Designing an antibody Fv against a Salmonella enterica phage tail protein

This site on a phage tail protein from Salmonella enterica poses a mixed chemical problem. Its helices carry charged side chains that are costly to strip of water, while a glycine-rich loop beside them offers mostly backbone. A binder has to cover both without leaving polar groups unpaired. All structures and binding effects here are computed, not measured.

Target: SPLTCTPALLNLLAYDRDISRFDGEPLELFRRRVAYAFVNARDAGSVEGFISIFERLGIGYVELLERQPGIDWDVIQVRVTDSQIATNTQLMIQIIRQYGRTCRRYQFEVITSEQ

Starting Fv: VH: EVQLQQSGPELVRPGASMKISCKASGYTITDYNMNWVKQSHGKNLEWIGLIYTFNGNTSYNQKFKGKATLTVDKSSSTAYMELLSLTSEDSAVYYCARTNYKKGSLRAMDYWGQGTTLTVSS VL: QAVVTQESALTTSPGETVTLTCRSSTGAVTTSNYANWVQEKPDHLFTGLIGGTSNRFPGVPARFSGSLIGDKAALTITGAQTEDEAIYFCALAYGPLRVFGGGTKLTVL

Predicted starting complex, target first:
């Protein structure tokens, strides 16, 4: 299992599943990305599934907003809280790069979690 | 065998706080997220929130923000819920429940603790 | 604001097929509501049965199945047994929120 295996095997599985560790990525998160690579890839084919990837990787629930007033038609906004983006920016970028829709541009819309 | 063992029943005074524990055994606690659920007078279930046990992130029902705080201690395989500023409306049975995340079962609760009865009396 | 509605009580007999339903006040239940069915037996014994509408958890008897029927989530018990007498809750997801129904008390005579 990628969650528990030796580092040598983990790196082999990561290579096989097209997962690269980003700078500063905690090992536990990297293991989780490798472990769920297949499920994440299957889920990427729908809006609901794409949203579930954020949940599965510990960011929490995010909204996807399309065709918003004043926003170009090909832009998808990912609505997140300030705390989500502060601790997960690189992970969110990786999710979008690996699983995002082609021919679309993604922007973060940041809201305050609470006051 | 997967088990979630909760702390015992509590009788507390209004205005106090208290912490319920949920010890996981039979699996690695960081592999599954932990939910907390309130059952009022033997019937109505309310979802309180979720903790992502591998990184400590939380997601709360807005109704319980400020009332409940969820934490996890990975080394003791124990999740905790602290309830603040208790009133008689907080008297209920509280459960921890594990999320099964495979096969599109997002936040689905499979194994439950035995429940912790909280009585808030004046 | 969503309200999840279940039958308050149903009666069946051993060997019969019974179906419990779970309705959303906001519209038709879909797979995006990730219906979750949970069984409560006496003295607060809760056990998960079904998640993600139809995915039976390991160890749950095959007689339990989940589906969408019309605009509702459904739990079907094919060949009910006396030990199936319990209260059954459904929970539906609405984005980050989970909302439970009021529970259906199933009596098996």
């Amino acid at each position: 299992s990628p969650l528990t295996c030796t580092p040598a095997l983990l790196n082999l599985l990561a290579y096989d599943r097209d997962i690269s560790r980003f700078d500063g990525e905690p090992l536990e998160l990297f293991r989780r990305r490798v472990a769920y690579a297949f499920v994440n890839a299957r889920d990427a084919g729908s809006v609901e599934g794409f949203i579930s990837i954020f949940e599965r990787l510990g960011i929490g629930y995010v909204e996807l907003l399309e065709r918003q007033p004043g926003i170009d038609w090909d832009v998808i906004q990912v609505r997140v809280t300030d705390s989500q983006i502060a601790t997960n920016t690189q992970l969110m970028i990786q999710i979008i790069r690996q699983y995002g829709r082609t021919c679309r541009r993604y922007q973060f819309e940041v809201i305050t979690s609470e006051q | 065998e997967v088990q979630l063992q909760q702390s015992g029943p509590e009788l507390v005074r209004p205005g106090a706080s208290m912490k319920i524990s949920c010890k996981a055994s039979g699996y690695t606690i960081t592999d599954y997220n932990m939910n907390w659920v309130k059952q009022s007078h033997g019937k109505n279930l309310e979802w309180i929130g979720l903790i992502y046990t591998f990184n400590g992130n939380t997601s709360y029902n807005q109704k319980f923000k400020g009332k409940a705080t969820l934490t996890v201690d990975k080394s003791s395989s124990t999740a905790y819920m602290e309830l603040l500023s208790l009133t008689s409306e907080d008297s209920a049975v509280y459960y921890c429940a594990r999320t099964n995340y495979k096969k599109g079962s997002l936040r689905a609760m499979d194994y439950w603790g035995q429940g912790t009865t909280l009585t808030v009396s004046s | 604001q969503a309200v999840v509605t279940q039958e308050s009580a149903l009666t069946t007999s051993p060997g019969e097929t019974v179906t419990l339903t779970c309705r959303s006040s906001t519209g038709a239940v879909t797979t995006s509501n990730y219906a979750n069915w949970v069984q409560e037996k006496p003295d607060h014994l809760f056990t998960g049965l079904i998640g993600g509408t139809s995915n039976r958890f390991p160890g749950v008897p095959a007689r339990f199945s989940g589906s969408l029927i019309g605009d509702k989530a459904a739990l079907t018990i094919t060949g009910a047994q006396t030990e199936d007498e319990a209260i059954y809750f459904c929970a539906l997801a609405y984005g980050p929120l989970r909302v439970f129904g009021g529970g259906t008390k199933l009596t098996v005579l």

H: and L: mark the binder's heavy and light chains, each numbered sequentially. Unprefixed residues belong to the target. Each round mutates the current lead, initially the starting Fv.

Round 1 puts H:N55H in CDR-H2, and the result is likely a far poorer binder. The asparagine hydrogen-bonds to the backbone of G58, whereas the histidine variant has no reliable placement. A ring may be too bulky this close to the target's loop.

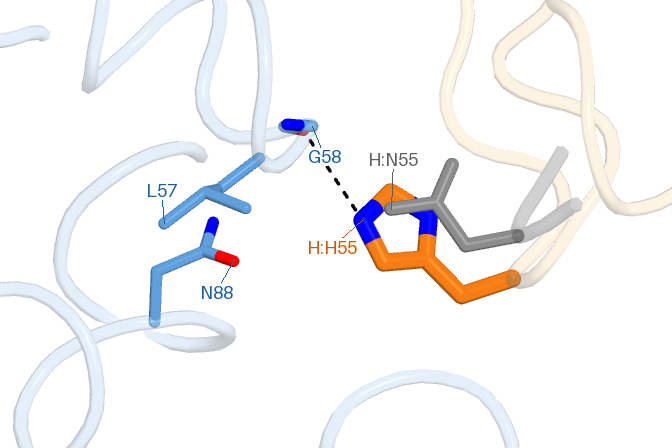
H:N55H near target L57, G58 and N88, with the old side chain gray, the new one orange and target residues blue. These views use one predicted model apiece and draw its polar contacts as dashes; the text goes by what most predictions agree on, which may be fewer bonds.

In round 2, applying H:K102R, H:L106F and L:Y94L is predicted to disfavor binding strongly. Of these CDR3 residues, only H:L106 makes a steady contact, resting against E55. Phenylalanine could crowd that helix, but the pose is uncertain and no mutation is isolated.

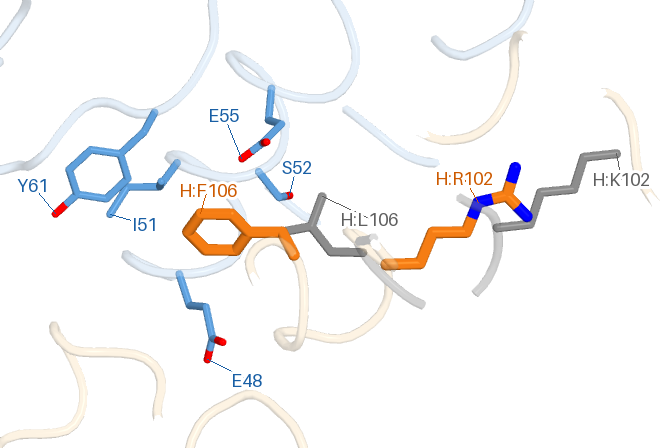
H:L106F and H:K102R with target E48, S52 and E55.

With H:T30W, H:Y52K and L:T31Y, the round 3 interface is likely much worse. The threonines only graze R32 and E48, but H:Y52 hydrogen-bonds to E55 and lies against E55, G58 and G60. Lysine lacks that flat face, one possible reason the variant finds no dependable fit.

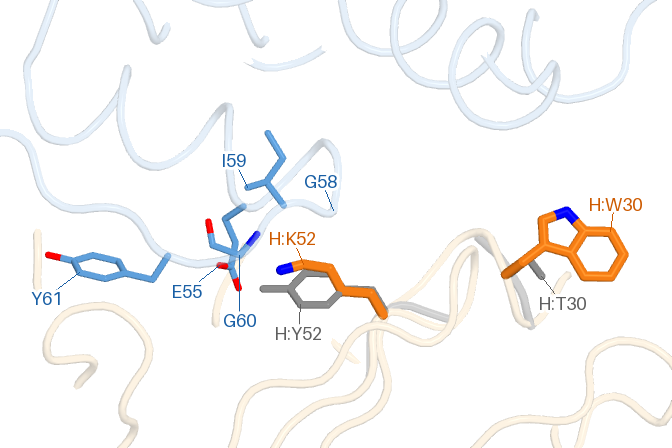
H:Y52K and H:T30W overlaid on the earlier pose, with target E55, G58 and G60.

Given H:F54V, L:S32G and L:G95Q in round 4, the Fv is expected to bind far more loosely. H:F54 covers R32, L57 and G58, L:S32 makes a backbone hydrogen bond to E48, and L:G95 brushes Y61. The variant's placement is unresolved, and its contacts cannot apportion the loss.

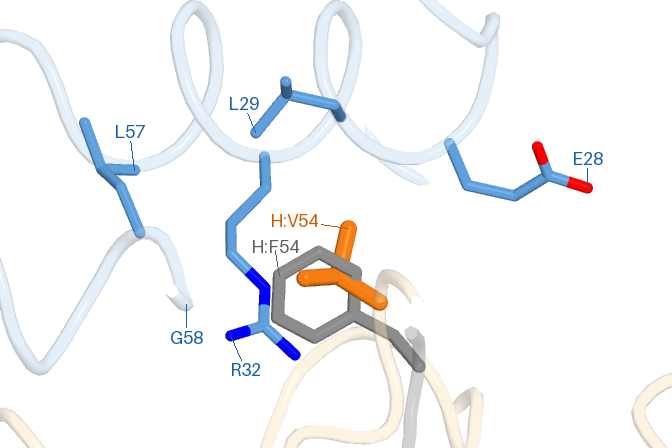
H:F54V with target R32, L57 and G58.

For H:N57S in round 5, we'd expect much weaker binding than the current lead's. This CDR-H2 asparagine also hydrogen-bonds to the G58 backbone. Serine is polar but shorter and may not reach, though the model gives no firm pose to check.

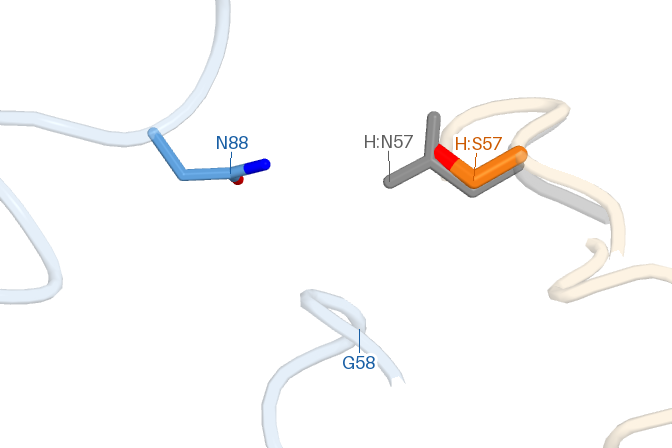
H:N57S with target G58 and N88.

Round 6, H:Y52I, likely makes a poorer binder. Isoleucine has neither a hydroxyl for E55 nor a ring to lay over G58 and G60, and the docking becomes uncertain. This lone mutation suggests that hydrophobicity is not enough here.

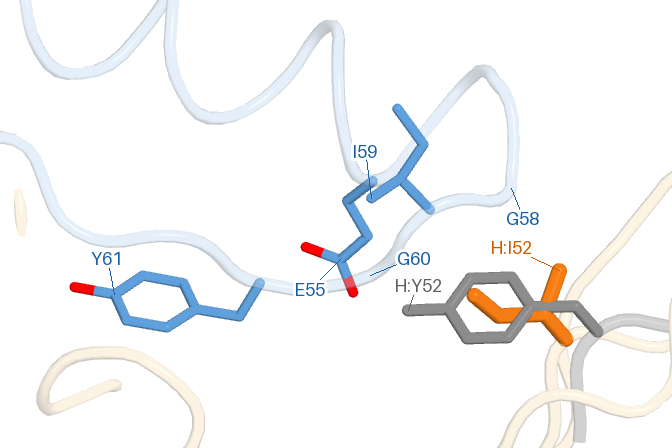
H:Y52I with target E55, G58 and G60.

Applied in round 7, H:T30E, L:Y34K and L:G95M heavily disfavor binding in the model. The original residues only skim the target: H:T30 at R32, L:Y34 at E48 and S52, and L:G95 at Y61. No trustworthy pose emerges, and such light contacts do not explain the drop.

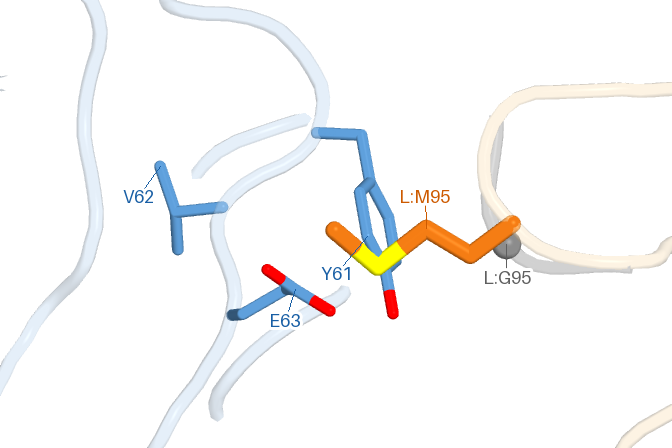
L:G95M overlaid on the earlier pose, with target Y61, V62 and E63.

Round 8's interface, with H:Y52R, H:F54G and L:G95D, is likely far worse than the current lead's. Both CDR-H2 rings that meet G58 disappear, and a charge replaces the glycine near Y61. Arginine could in principle pair with E55, but no settled complex supports that.

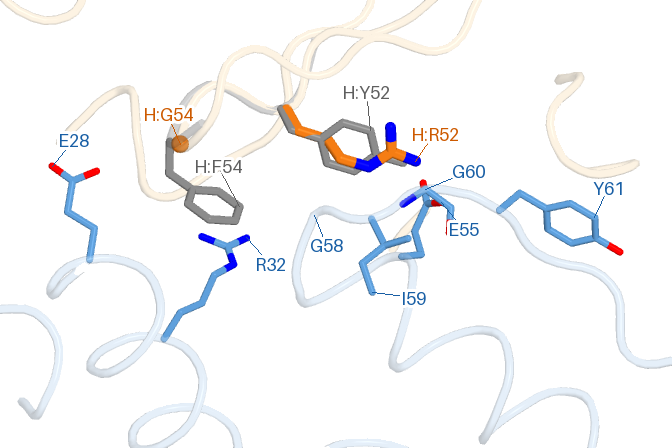
H:Y52R and H:F54G overlaid on the earlier pose, with target R32, E55 and G58.

Once H:N57R, H:L106T and L:G95F are introduced in round 9, predicted binding is looser. They replace the amide bonded to G58, shorten the side chain against E55 and add bulk near Y61. With the binding mode unclear, any of them could contribute. The starting Fv is still the current lead.

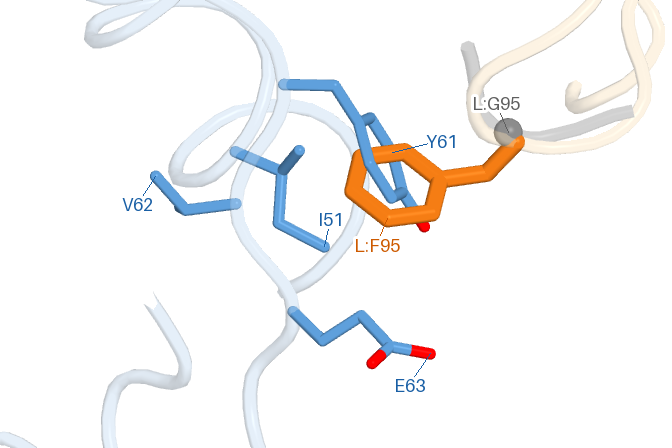
L:G95F overlaid on the earlier pose, with target I51 and Y61.

For L:S32V in round 10, we'd expect stronger binding. This CDR-L1 position trades its backbone hydrogen bond to E48 for packing against the same residue, and H:L106 gains contact with S52. Valine probably suits the nonpolar stem of the glutamate. The variant becomes the current lead.

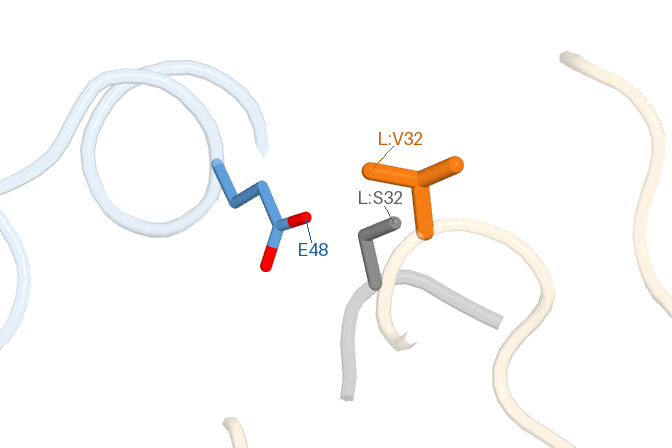
L:S32V with target E48.

Round 11 combines H:T30K, H:D31Y and H:Y101M, giving a binder likely on par with the current lead. H:K30 keeps the backbone hydrogen bond to R32 and adds a salt bridge to E28, while framework H:K74 loses its own bridge to E28. H:Y31 packs against target L3 and bonds to its backbone, where aspartate hardly made contact, and L:Y34 gains a hydrogen bond to S52. H:M101 still meets R56 but gives up the tyrosine's packing with R32 and Y36 and its backbone bond to R56. Gains and losses seem to cancel, and these mutations are not kept.

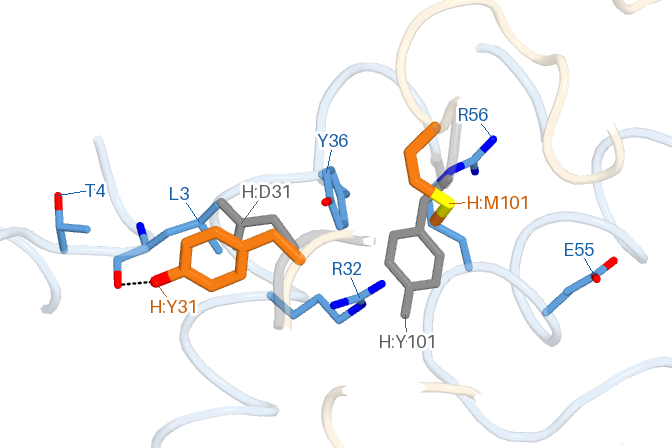
H:Y101M and H:D31Y with target L3, R32, Y36 and R56.

Applied in round 12, H:T30Q, H:F54Y and L:G95S are predicted to disfavor binding sharply. In the current lead, H:T30 makes a backbone bond to R32, H:F54 nestles among L29, R32, L57 and G58, and L:G95 lightly touches Y61. An added hydroxyl may sit badly among those leucines, but the variant cannot be placed with assurance.

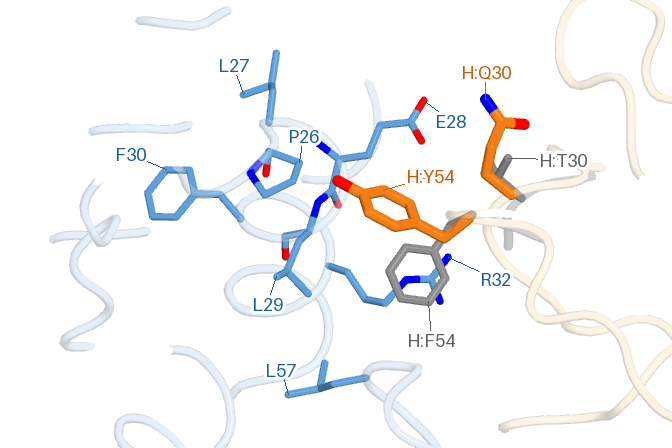
H:F54Y and H:T30Q overlaid on the earlier pose, with target L29, R32 and L57.

With H:F54I, H:N55T and L:Y94F, the round 13 interface is likely better. H:I54 keeps L29 and R32, exchanging L57 and G58 for E28. H:T55 preserves the hydrogen bond to the G58 backbone and also packs there, perhaps filling space the ring leaves. L:F94, like the tyrosine, has no lasting contact. Elsewhere, H:N57 gains a hydrogen bond to N88 and H:K102 reaches Y36. Credit cannot be divided, and all three mutations join the current lead.

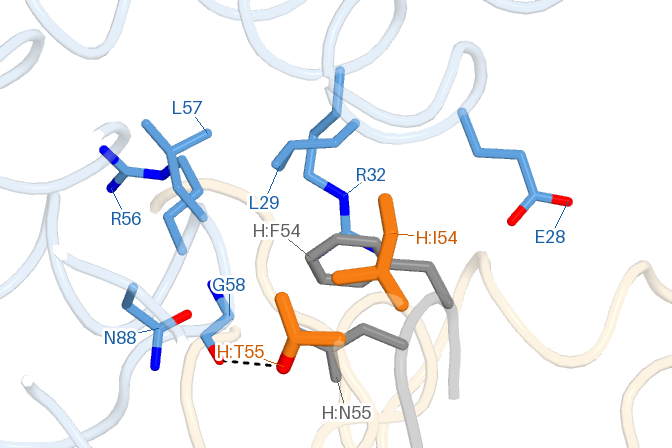
H:F54I and H:N55T with target E28, L29, R32 and G58.

Carrying H:N57F, H:Y101I and L:G95F, the round 14 Fv is expected to bind much more loosely, and its pose is doubtful. Phenylalanine cannot reproduce the hydrogen bonds from H:N57 to T87, N88 and the backbones of G58 and I59. Losing the H:Y101 ring from R32, Y36 and R56, or crowding Y61, may also matter.

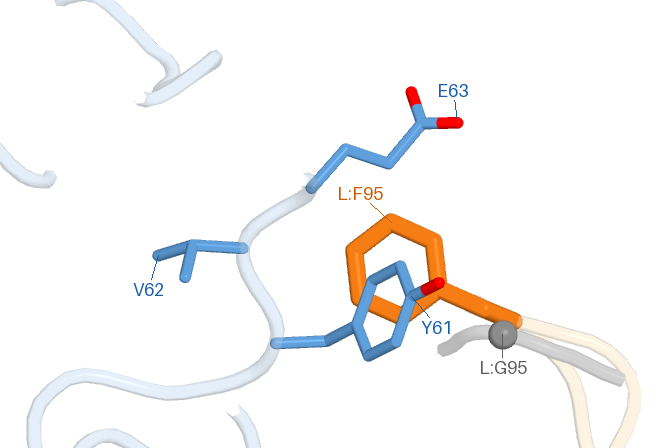
L:G95F overlaid on the earlier pose, with target Y61, V62 and E63.

For H:Y32H, H:Y101F and H:R107K in round 15, we'd expect stronger binding. H:H32 just reaches R32, where tyrosine had no steady contact. H:F101 stays against Y36 and R56 but loses R32 and the backbone bond to R56. H:K107 packs against E55 without arginine's salt bridge, and H:K102 leaves Y36. Framework H:K65 gains a hydrogen bond to the E114 backbone and packs against Q115. These mixed changes do not clearly explain the gain, but all three mutations are kept.

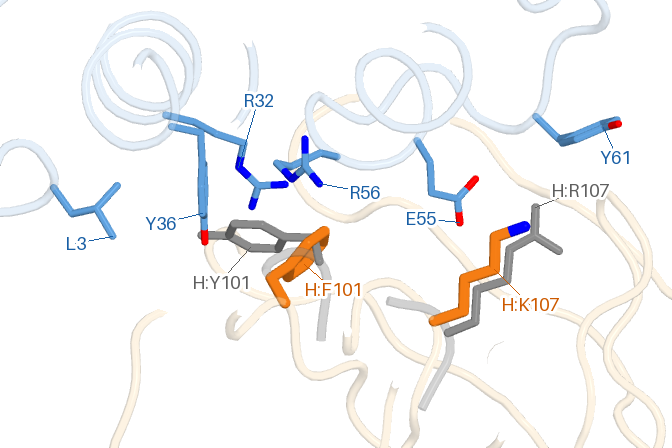
H:Y101F and H:R107K with target R32, Y36, E55 and R56.

The best design therefore carries H:Y32H, H:F54I, H:N55T, H:Y101F, H:R107K, L:S32V and L:Y94F. Its interface is modelled confidently, and it is predicted to bind far better than the starting Fv.

Final Fv: VH: EVQLQQSGPELVRPGASMKISCKASGYTITDHNMNWVKQSHGKNLEWIGLIYTITGNTSYNQKFKGKATLTVDKSSSTAYMELLSLTSEDSAVYYCARTNFKKGSLKAMDYWGQGTTLTVSS VL: QAVVTQESALTTSPGETVTLTCRSSTGAVTTVNYANWVQEKPDHLFTGLIGGTSNRFPGVPARFSGSLIGDKAALTITGAQTEDEAIYFCALAFGPLRVFGGGTKLTVL

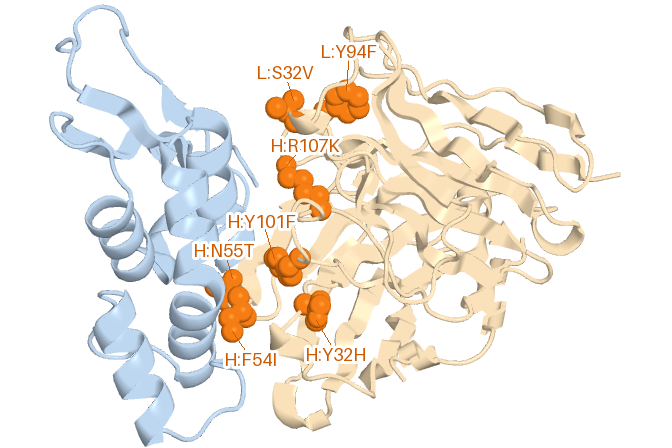
The final complex, with the target pale blue, the binder pale orange and mutated side chains as orange spheres.

The predictions favor a CDR-H2 fitted closely to the target's glycine-rich loop: tyrosine at H:52 for E55, G58 and G60, a compact hydrogen-bonding residue at H:55, and asparagine at H:57 for the loop backbone and N88. Along the helices they favor nonpolar packing, even against charged residues: isoleucine at H:54 by L29 and R32, an aromatic ring at H:101 by Y36 and R56, leucine at H:106 by S52, E55 and R56, and valine at L:32 by E48. Salt bridges from H:K74 to E28 and L:R98 to E55 complement this packing, and L:P96 meets Y61.

The predictions argue against histidine at H:55 and against replacing H:Y52 or H:N57. Keeping L:G95 also looks prudent, since every variant that changes it fares worse, although it is never mutated alone.